# Designing a nanobody against flagellar protein FlgP

Target, FlgP from Alteromonadales: MEPQDYPVLSAIGYAPIKAQRGATDSTKMLMAIKASKLDAYRELTEQVYGQKVDGSQTLSNFILSDERLSSSVQGVIRGARVIKSYPVGDDLYATELELDFKRVYDIYLSTARPKRVKDVHYY

Starting nanobody, numbered sequentially along the chain: EVQLVESGGGLVQTGDSLRLSCAASGSDISHGIVAWFRQAPGKQRELVARVFASGSTYYADFAKVRFTISRDTAKQTVYLQMSSLRPEDTAVYYCAVILDFKTYWGQGTQVTVSS

Predicted structure:
């Protein structure tokens, strides 16, 4: 399979504000921002791991079996772009993440899938 | 920090069933990706099954019909139900959890299937 259009994955994470630990409203807000981002990362991770990368197989087929691939992909996910960060209503905070799946697919190609040896054969 | 302890392995006959358990402690694994792996002597560790927090599952080809992964969030426990066991299923079975950019592993439980 040769993907011509890589999906741009997006995930939204949510966290309550008032239920956070902290002595002040400012501390609770900072905790909610962090928690909402973590929630978004969890959602994004499942979207990435669920992508098809070779026929009908998903990335999880390969990532979970190969610790170097897993570590590299987790690093890309951690670096996902925050596109929005905002309160929702009275008590929720939301963080939106965006990730170009091409960045993950390139790691898969270079790490998991067989490729030509370093002595390059042009074609 | 998550600690994982597998149990339920043992010696069984071809055709038997076993249920493996993986007890998690330290942190709540409800949001993690959970998986079972196996490693036979002299072979590389291979994925058996995984389940997302969303409930979505994946099974290796050898496991699709015969094995079922599940979790019980209230008990913080992951299960692998194995049926129609074969000698080639003989391996150490490991539980793994991917949570917040870290992978946690159990110590493994031995499953031996005699002909």
């Amino acid at each position: 399979m040769e993907p011509q259009d890589y999906p741009v994955l997006s995930a939204i994470g949510y966290a309550p504000i008032k239920a956070q630990r902290g002595a002040t409203d400012s501390t609770k807000m900072l905790m909610a921002i962090k928690a909402s981002k973590l929630d978004a990362y969890r959602e994004l991770t499942e979207q990435v791991y669920g992508q098809k990368v070779d026929g009908s197989q998903t990335l999880s087929n390969f990532i979970l079996s190969d610790e170097r691939l897993s570590s590299s992909v987790q690093g890309v996910i951690r670096g996902a772009r925050v596109i929005k960060s905002y309160p929702v209503g009275d008590d929720l905070y939301a963080t939106e993440l965006e990730l170009d799946f091409k960045r993950v697919y390139d790691i898969y190609l270079s790490t998991a899938r067989p490729k030509r040896v370093k002595d390059v054969h042009y074609y | 920090e998550v600690q994982l302890v597998e149990s339920g392995g043992g010696l069984v006959q071809t055709g038997d069933s076993l249920r493996l358990s993986c007890a998690a402690s330290g942190s709540d694994i409800s949001h993690g990706i959970v998986a079972w792996f196996r490693q036979a002597p002299g072979k590389q560790r291979e994925l058996v099954a995984r389940v997302f927090a969303s409930g979505s599952t994946y099974y290796a080809d050898f496991a699709k019909v015969r094995f079922t992964i599940s979790r019980d969030t209230a008990k913080q426990t992951v299960y692998l139900q194995m049926s129609s066991l074969r000698p080639e299923d003989t391996a150490v079975y490991y539980c793994a959890v991917i949570l917040d950019f870290k992978t946690y592993w159990g110590q493994g439980t031995q499953v031996t299937v005699s002909s």

All structures and binding effects described here come from computation, and none has been measured.

## 1. Position 99

What happens on changing the nanobody's leucine 99 to tyrosine, in CDR3?

Prediction: Computed affinity falls. Leu99 only grazes target Arg42, and the larger ring gets no closer to a real contact. Meanwhile, binder Asp100 stops packing against target Leu38, so tyrosine may disturb the loop while adding nothing. The starting sequence remains the working design.

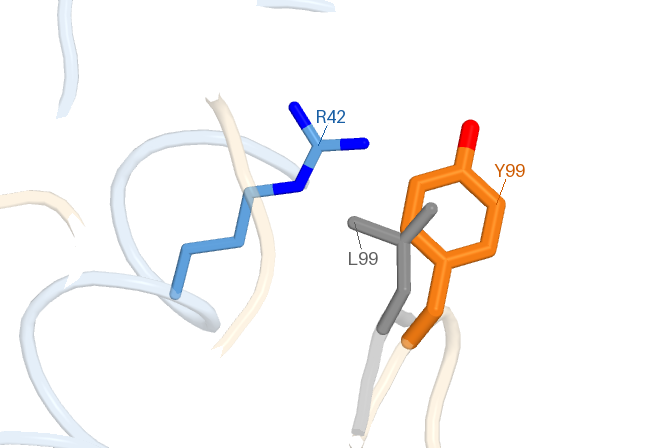
Leucine 99 to tyrosine beside target Arg42, with the old side chain in gray, the new one in orange and the target in blue. Here and below, any dashes link polar atoms that lie close in one sampled model; the text goes by what most predictions agree on, which may be fewer bonds.

## 2. Position 31

How does CDR1 respond to changing histidine 31 to leucine?

Prediction: Modelled affinity is about the same. His31 rests against target Arg42, and leucine does likewise. This contact seems to need some bulk, but not histidine's ring or polar atoms in particular. The working design keeps His31.

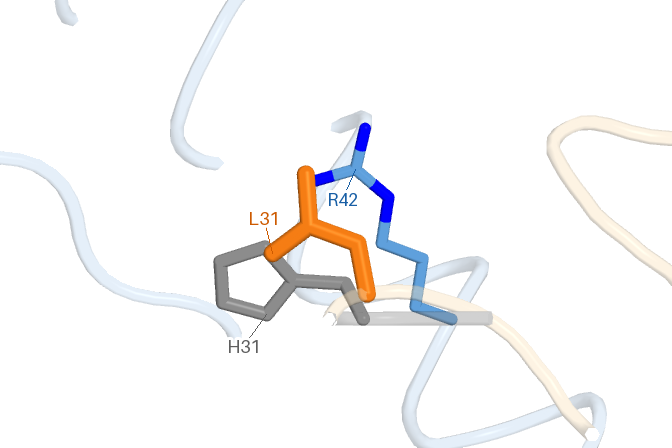
Histidine 31 to leucine, next to target Arg42.

## 3. Positions 52 and 102

What follows from changing phenylalanine 52 to tryptophan in CDR2 and lysine 102 to leucine in CDR3?

Prediction: Expected affinity falls sharply, and the variant cannot be placed reliably on the target. Phe52 had lain against target Glu46, Tyr49 and Gly50, while Lys102 only brushed target Gln74. Tryptophan may be too large to fit against this helix, although the leucine could share the blame. Neither change is kept.

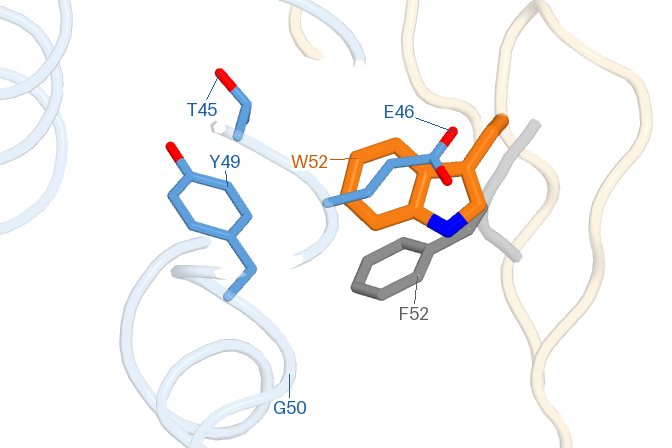
Phenylalanine 52 to tryptophan, with target Thr45, Glu46, Tyr49 and Gly50.

## 4. Position 101

What is the effect of changing phenylalanine 101 to isoleucine, in CDR3?

Prediction: There is a fall in computed affinity. Like the ring it replaces, isoleucine touches target Tyr41, Gln74, Ile77 and Arg78, and it adds a backbone hydrogen bond to Arg78. Elsewhere, binder Arg50 loses its packing with target Leu64. The contacts do not fully explain the result, but a broad aromatic ring may fill this site better than a smaller, branched chain. Phe101 stays.

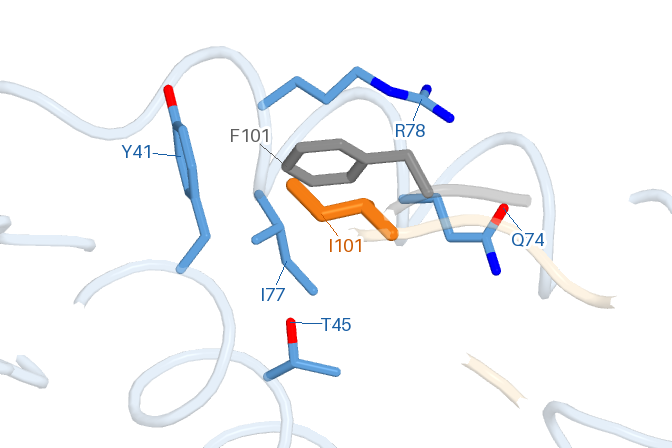
Phenylalanine 101 to isoleucine, among target Tyr41, Gln74, Ile77 and Arg78.

## 5. Positions 53 and 100

How does a variant fare that changes alanine 53 to lysine in CDR2 and aspartate 100 to phenylalanine in CDR3?

Prediction: Its modelled affinity falls steeply, and no dependable complex emerges. The Ala53 backbone had hydrogen-bonded to target Glu46, while Asp100 touched target Leu38 and formed a salt bridge with target Arg42. Phenylalanine cannot supply that charge pairing, which is a plausible cause, though the lysine's effect cannot be separated from it. Both changes are dropped.

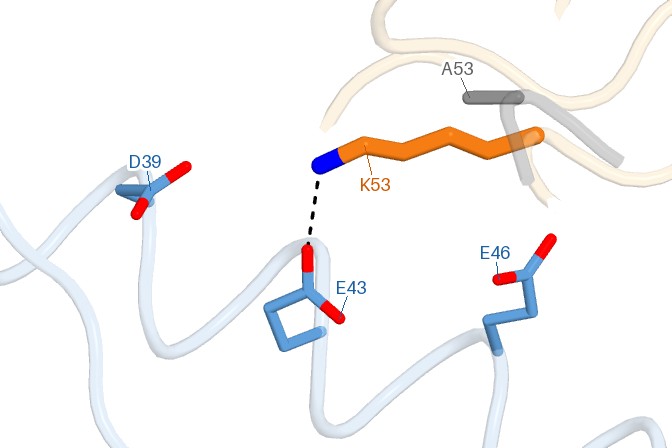
Alanine 53 to lysine, near target Asp39, Glu43 and Glu46.

## 6. Positions 52, 58 and 103

What comes of changing phenylalanine 52 to proline, tyrosine 58 to phenylalanine and threonine 103 to leucine?

Prediction: Expected affinity falls a long way, leaving the binding geometry uncertain. In CDR2, proline would remove the ring that covers target Glu46, Tyr49 and Gly50 and constrain the backbone. Phe58 lacks the hydroxyl with which Tyr58 probably makes its hydrogen bond to target Asn61. In CDR3, Thr103 had only skimmed target Ser70 and Gln74. Any of the changes could contribute, and none is retained.

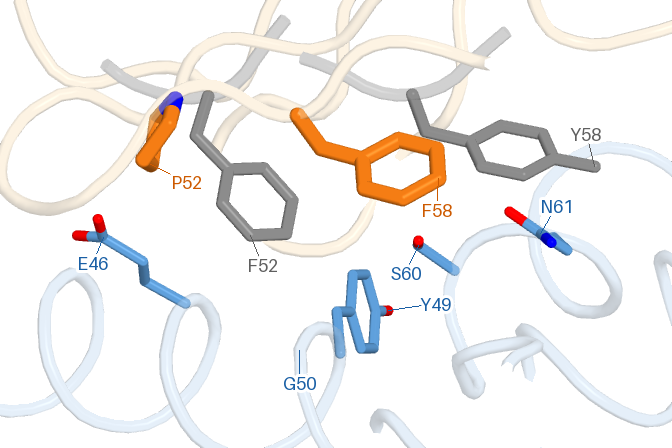
Phenylalanine 52 to proline and tyrosine 58 to phenylalanine, with target Glu46, Tyr49, Gly50, Ser60 and Asn61.

## 7. Position 103

What does changing threonine 103 to asparagine do?

Prediction: Computed affinity rises. Where threonine scarcely reached target Ser70 and Gln74, asparagine hydrogen-bonds to both and to target Glu67. Its amide extends farther from the backbone and can both donate and accept hydrogen bonds, which appears to suit this polar stretch of helix. Asn103 joins the working design.

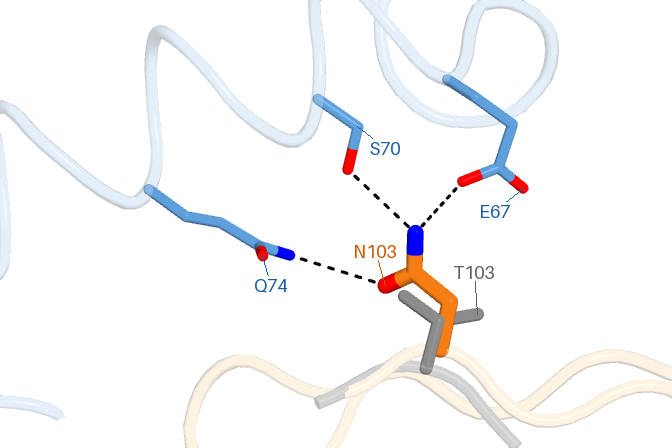
Threonine 103 to asparagine, facing target Glu67, Ser70 and Gln74.

## 8. Position 33

What if the change is isoleucine 33 to arginine, in CDR1?

Prediction: Modelled affinity falls heavily, with no trustworthy bound arrangement. Ile33 had nestled against target Glu46 and Tyr49. Arginine could in principle pair with the glutamate, but its long, charged side chain probably fits poorly where a compact hydrophobic one sat. A nearby opposite charge does not guarantee a gain. Ile33 is kept.

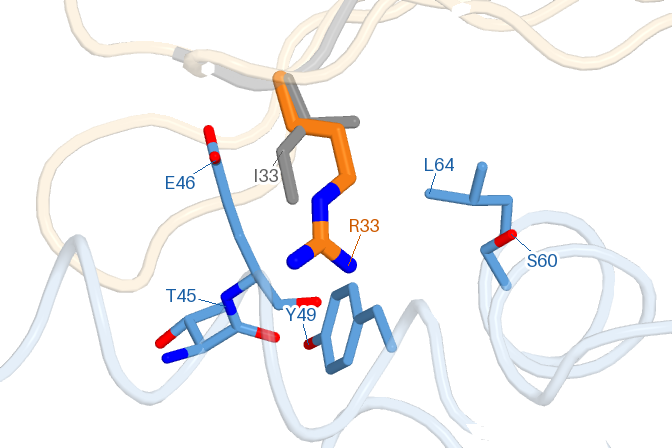
Isoleucine 33 to arginine, overlaid on the earlier design's pose near target Glu46, Tyr49, Ser60 and Leu64.

## 9. Positions 53, 58 and 100

What results from changing alanine 53 to valine, tyrosine 58 to glutamine and aspartate 100 to glutamate?

Prediction: Expected affinity falls sharply, and the nanobody has no clear placement. Valine adds branching where the binder's backbone bonded to target Glu46, and glutamine removes the ring that lay against target Asn61. Glutamate keeps the charge that pairs with target Arg42, but its extra length may misalign the salt bridge. The individual effects are unresolved, and the variant is set aside.

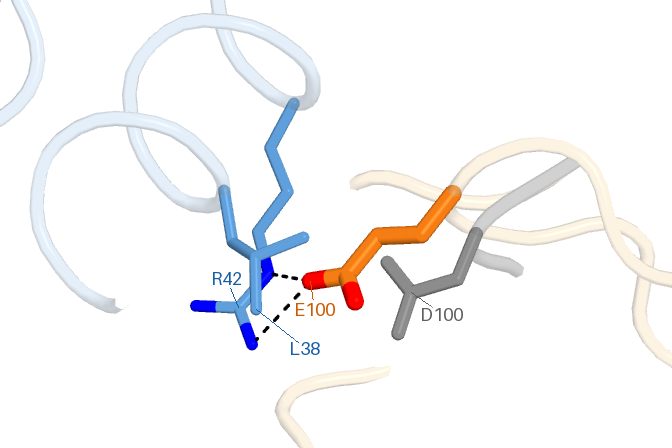
Aspartate 100 to glutamate, beside target Leu38 and Arg42.

## 10. Positions 52 and 101

How does the design respond to changing phenylalanine 52 to asparagine and phenylalanine 101 to asparagine?

Prediction: A large fall in computed affinity follows, without a convincing complex. Phe52 had covered target Glu46, Tyr49, Gly50 and Ser60, while Phe101 sat among target Tyr41, Gln74, Ile77 and Arg78. Small polar amides probably cannot replace so much nonpolar surface, though which loss matters more is unknown. The working design retains both rings.

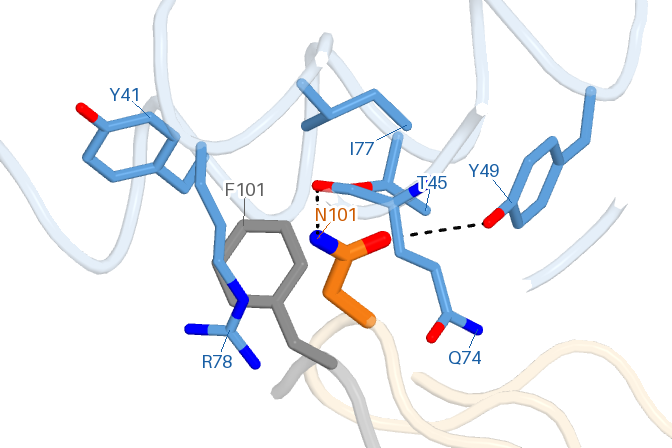
Phenylalanine 101 to asparagine, with target Tyr41, Gln74, Ile77 and Arg78.

## 11. Position 54

What happens in CDR2 on changing serine 54 to aspartate?

Prediction: Modelled affinity falls steeply. Ser54 hydrogen-bonds to target Glu46 through both its backbone and its hydroxyl. With aspartate those bonds are gone, and a negative charge sits close to the negative glutamate. Trading hydrogen bonds for repulsion is the likely reason that this single change costs so much. Ser54 stays.

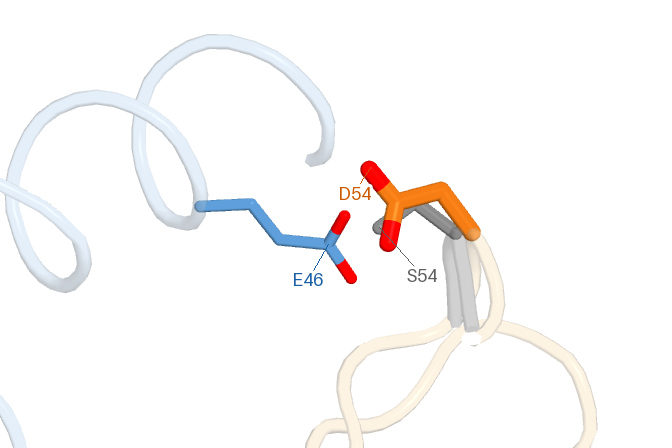
Serine 54 to aspartate, next to target Glu46.

## 12. Positions 32, 33 and 103

What is the combined effect of changing glycine 32 to alanine, isoleucine 33 to leucine and asparagine 103 to tyrosine?

Prediction: Expected affinity falls. Binder position 32 has no lasting target contact before or after. Leu33 keeps target Tyr49 and trades Glu46 for Leu64. Tyr103 gives up the hydrogen bonds to target Glu67, Ser70 and Gln74, instead bonding to the Leu64 backbone and leaning on Leu64, Glu67 and Ser70.

Elsewhere, binder Ile98 gains contact with target Gln74, and binder Ala53 loses its backbone bond to target Glu46. Losing the asparagine's network may outweigh the new packing, but that change is not tested alone. The working design is unaltered.

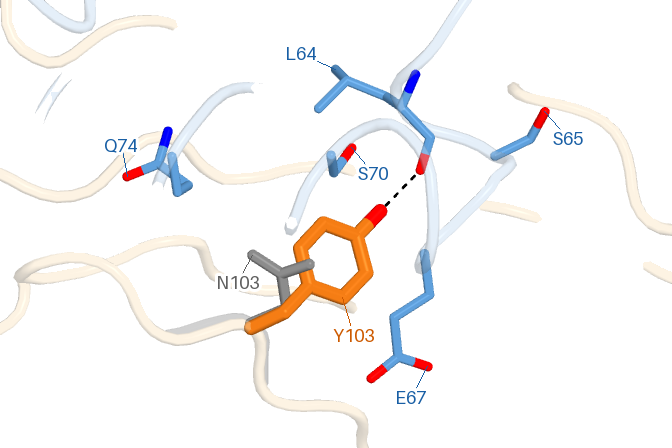
Asparagine 103 to tyrosine, among target Leu64, Glu67, Ser70 and Gln74.

## 13. Position 52

Where does changing phenylalanine 52 to methionine lead?

Prediction: Computed affinity holds roughly level. Methionine still covers target Glu46, Tyr49 and Gly50, though not Ser60, suggesting that a flexible hydrophobic chain can stand in for the ring.

Binder Arg50 gains hydrogen bonds to target Thr58 and Asn61 and packing with Ser60, but leaves Leu64. Binder Ile33 loses touch with target Glu46, and binder Tyr58 loses its hydrogen bond to target Asn61. These shifts appear to cancel, and the variant is not adopted.

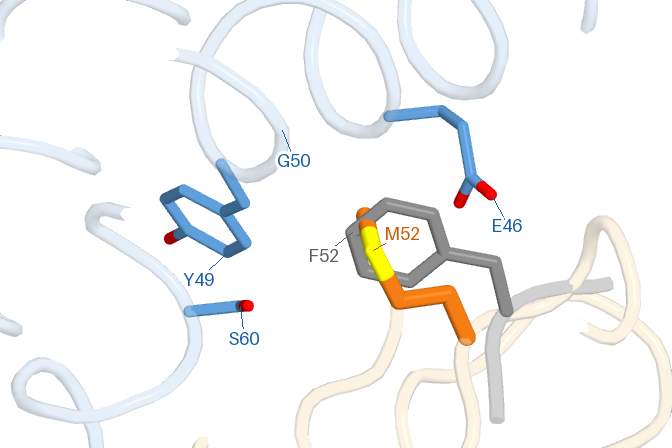
Phenylalanine 52 to methionine, with target Glu46, Tyr49, Gly50 and Ser60.

## 14. Positions 52 and 98

What if phenylalanine 52 to methionine comes together with isoleucine 98 to alanine, in CDR3?

Prediction: With this pair, modelled affinity rises. Met52 keeps the ring's contacts with target Glu46, Tyr49, Gly50 and Ser60. Ile98 had touched target Tyr49 and Leu64, whereas alanine reaches only Leu64. Binder Ile33 shifts from target Glu46 to Ser60. Binder Arg50 moves its packing from target Leu64 to Ser60 and bonds to Thr58, while binder Ala53 loses its backbone bond to target Glu46.

Since methionine alone made little difference, the gain points to Ala98, at least alongside Met52. A smaller side chain may let its neighbours settle more comfortably onto the target. Both changes enter the working design.

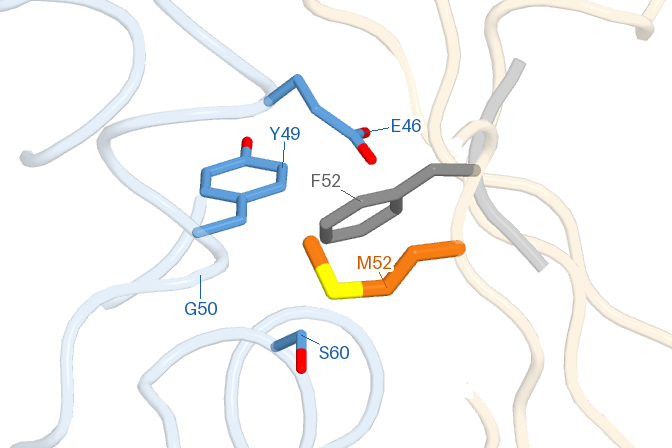
Phenylalanine 52 to methionine in this variant, beside target Glu46, Tyr49, Gly50 and Ser60.

## 15. Positions 31, 101 and 103

What follows from changing histidine 31 to glycine, phenylalanine 101 to lysine and asparagine 103 to serine?

Prediction: Expected affinity falls greatly, and the bound structure becomes unreliable. Glycine removes the side chain resting on target Arg42. Lysine puts a positive charge where the ring had packed, close to target Ile77 and the positive Arg78. Serine may be too short to preserve Asn103's bonds to target Ser70 and Gln74 or its contact with Leu64. Each is a possible cause, and none is carried forward.

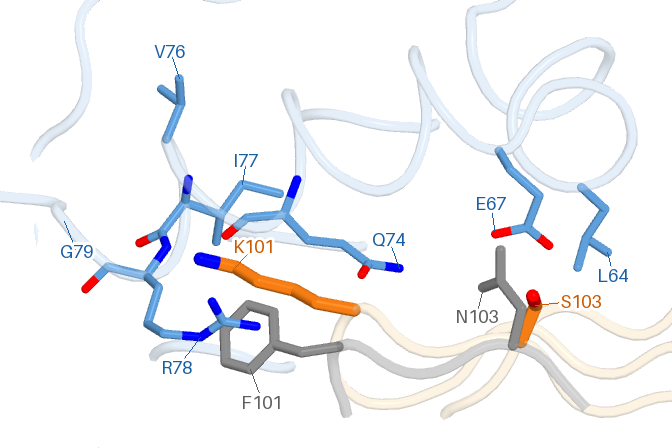
Phenylalanine 101 to lysine and asparagine 103 to serine, overlaid on the earlier design's pose with target Leu64, Glu67, Gln74, Ile77 and Arg78.

## 16. Positions 33, 34 and 102

How does a variant fare that changes isoleucine 33 to leucine, valine 34 to methionine and lysine 102 to serine?

Prediction: Its computed affinity rises. In CDR1, Leu33 keeps the contacts with target Tyr49 and Ser60 and adds Leu64, while neither residue at position 34 engages the target consistently. Ser102, like the lysine, only brushes target Gln74.

The added hydrophobic contact is the most visible explanation, but Leu33 also appeared in variant 12, whose predicted affinity fell, and the other changes could act indirectly. All three pass into the working design.

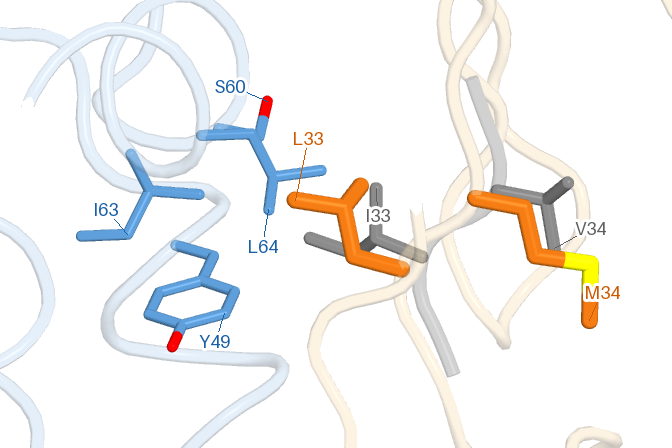
Isoleucine 33 to leucine and valine 34 to methionine, with target Tyr49, Ser60, Ile63 and Leu64.

## 17. Positions 33 and 102

What comes of changing leucine 33 to aspartate and serine 102 to leucine?

Prediction: Modelled affinity falls sharply, with no well-defined complex. Aspartate would put a charge where Leu33 met target Tyr49, Ser60 and Leu64, and near the like-charged target Glu46. That seems the likelier problem, since Ser102 hardly reached target Gln74. Still, Leu102 also accompanied the large fall in variant 3 and cannot be cleared. Neither change is kept.

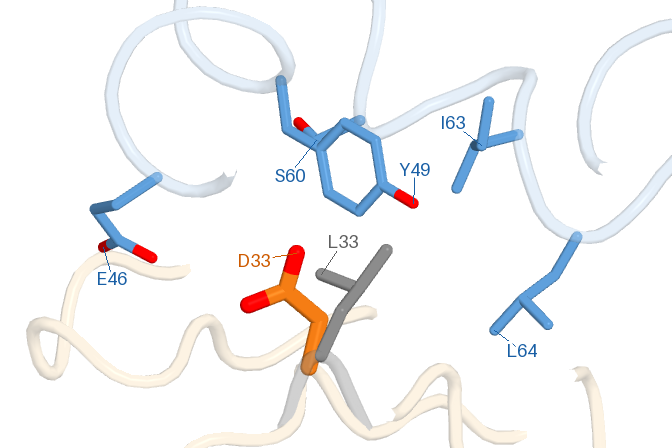
Leucine 33 to aspartate, overlaid on the earlier design's pose among target Glu46, Tyr49, Ser60 and Leu64.

## The resulting design

The best design is variant 16, with a confidently modelled interface and a predicted affinity far above that of the start. It carries Leu33, Met34, Met52, Ala98, Ser102 and Asn103.

Its sequence: EVQLVESGGGLVQTGDSLRLSCAASGSDISHGLMAWFRQAPGKQRELVARVMASGSTYYADFAKVRFTISRDTAKQTVYLQMSSLRPEDTAVYYCAVALDFSNYWGQGTQVTVSS

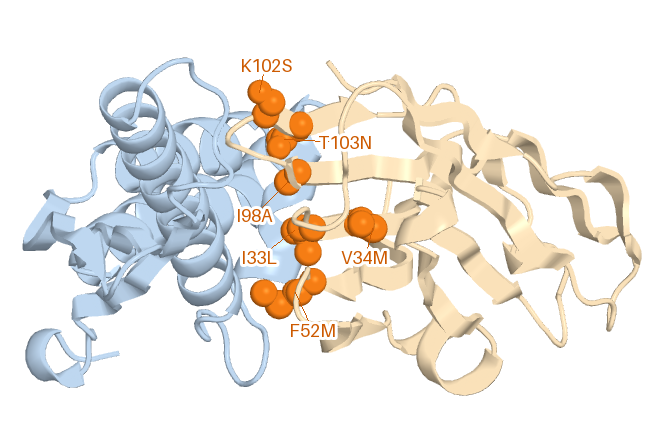
The whole final complex, with the target in pale blue, the binder in pale orange and the side chains that differ from the start as orange spheres.

## What FlgP wants from a binder

The predictions favor moderately sized hydrophobic side chains around target Tyr49, Ser60 and Leu64: leucine or isoleucine at binder position 33, methionine or phenylalanine at 52, and a small alanine at 98 alongside Met52. Binder Phe37 and Ala96 also meet target Leu64, though neither was varied. At binder position 101, phenylalanine is preferred over isoleucine for the site formed by target Tyr41, Gln74, Ile77 and Arg78.

Around this packing, the predictions favor well-matched polar partners. Binder Ser54 donates hydrogen bonds to target Glu46, and binder Asn103 bonds to target Ser70 and Gln74, with single changes supporting both choices. The salt bridge from binder Asp100 to target Arg42 also looks worth keeping, as do the bonds from binder Arg50 to target Thr58, Ser60 and Asn61 and from binder Tyr58 to target Gln57, although none was tested in isolation.

The predictions most clearly disfavor aspartate at binder position 54 and arginine at 33, and to a lesser degree tyrosine at 99. Evidence from combined changes also counsels against aspartate at 33, against tryptophan, proline or asparagine at 52, against polar or charged residues at 101, and possibly against leucine at 102.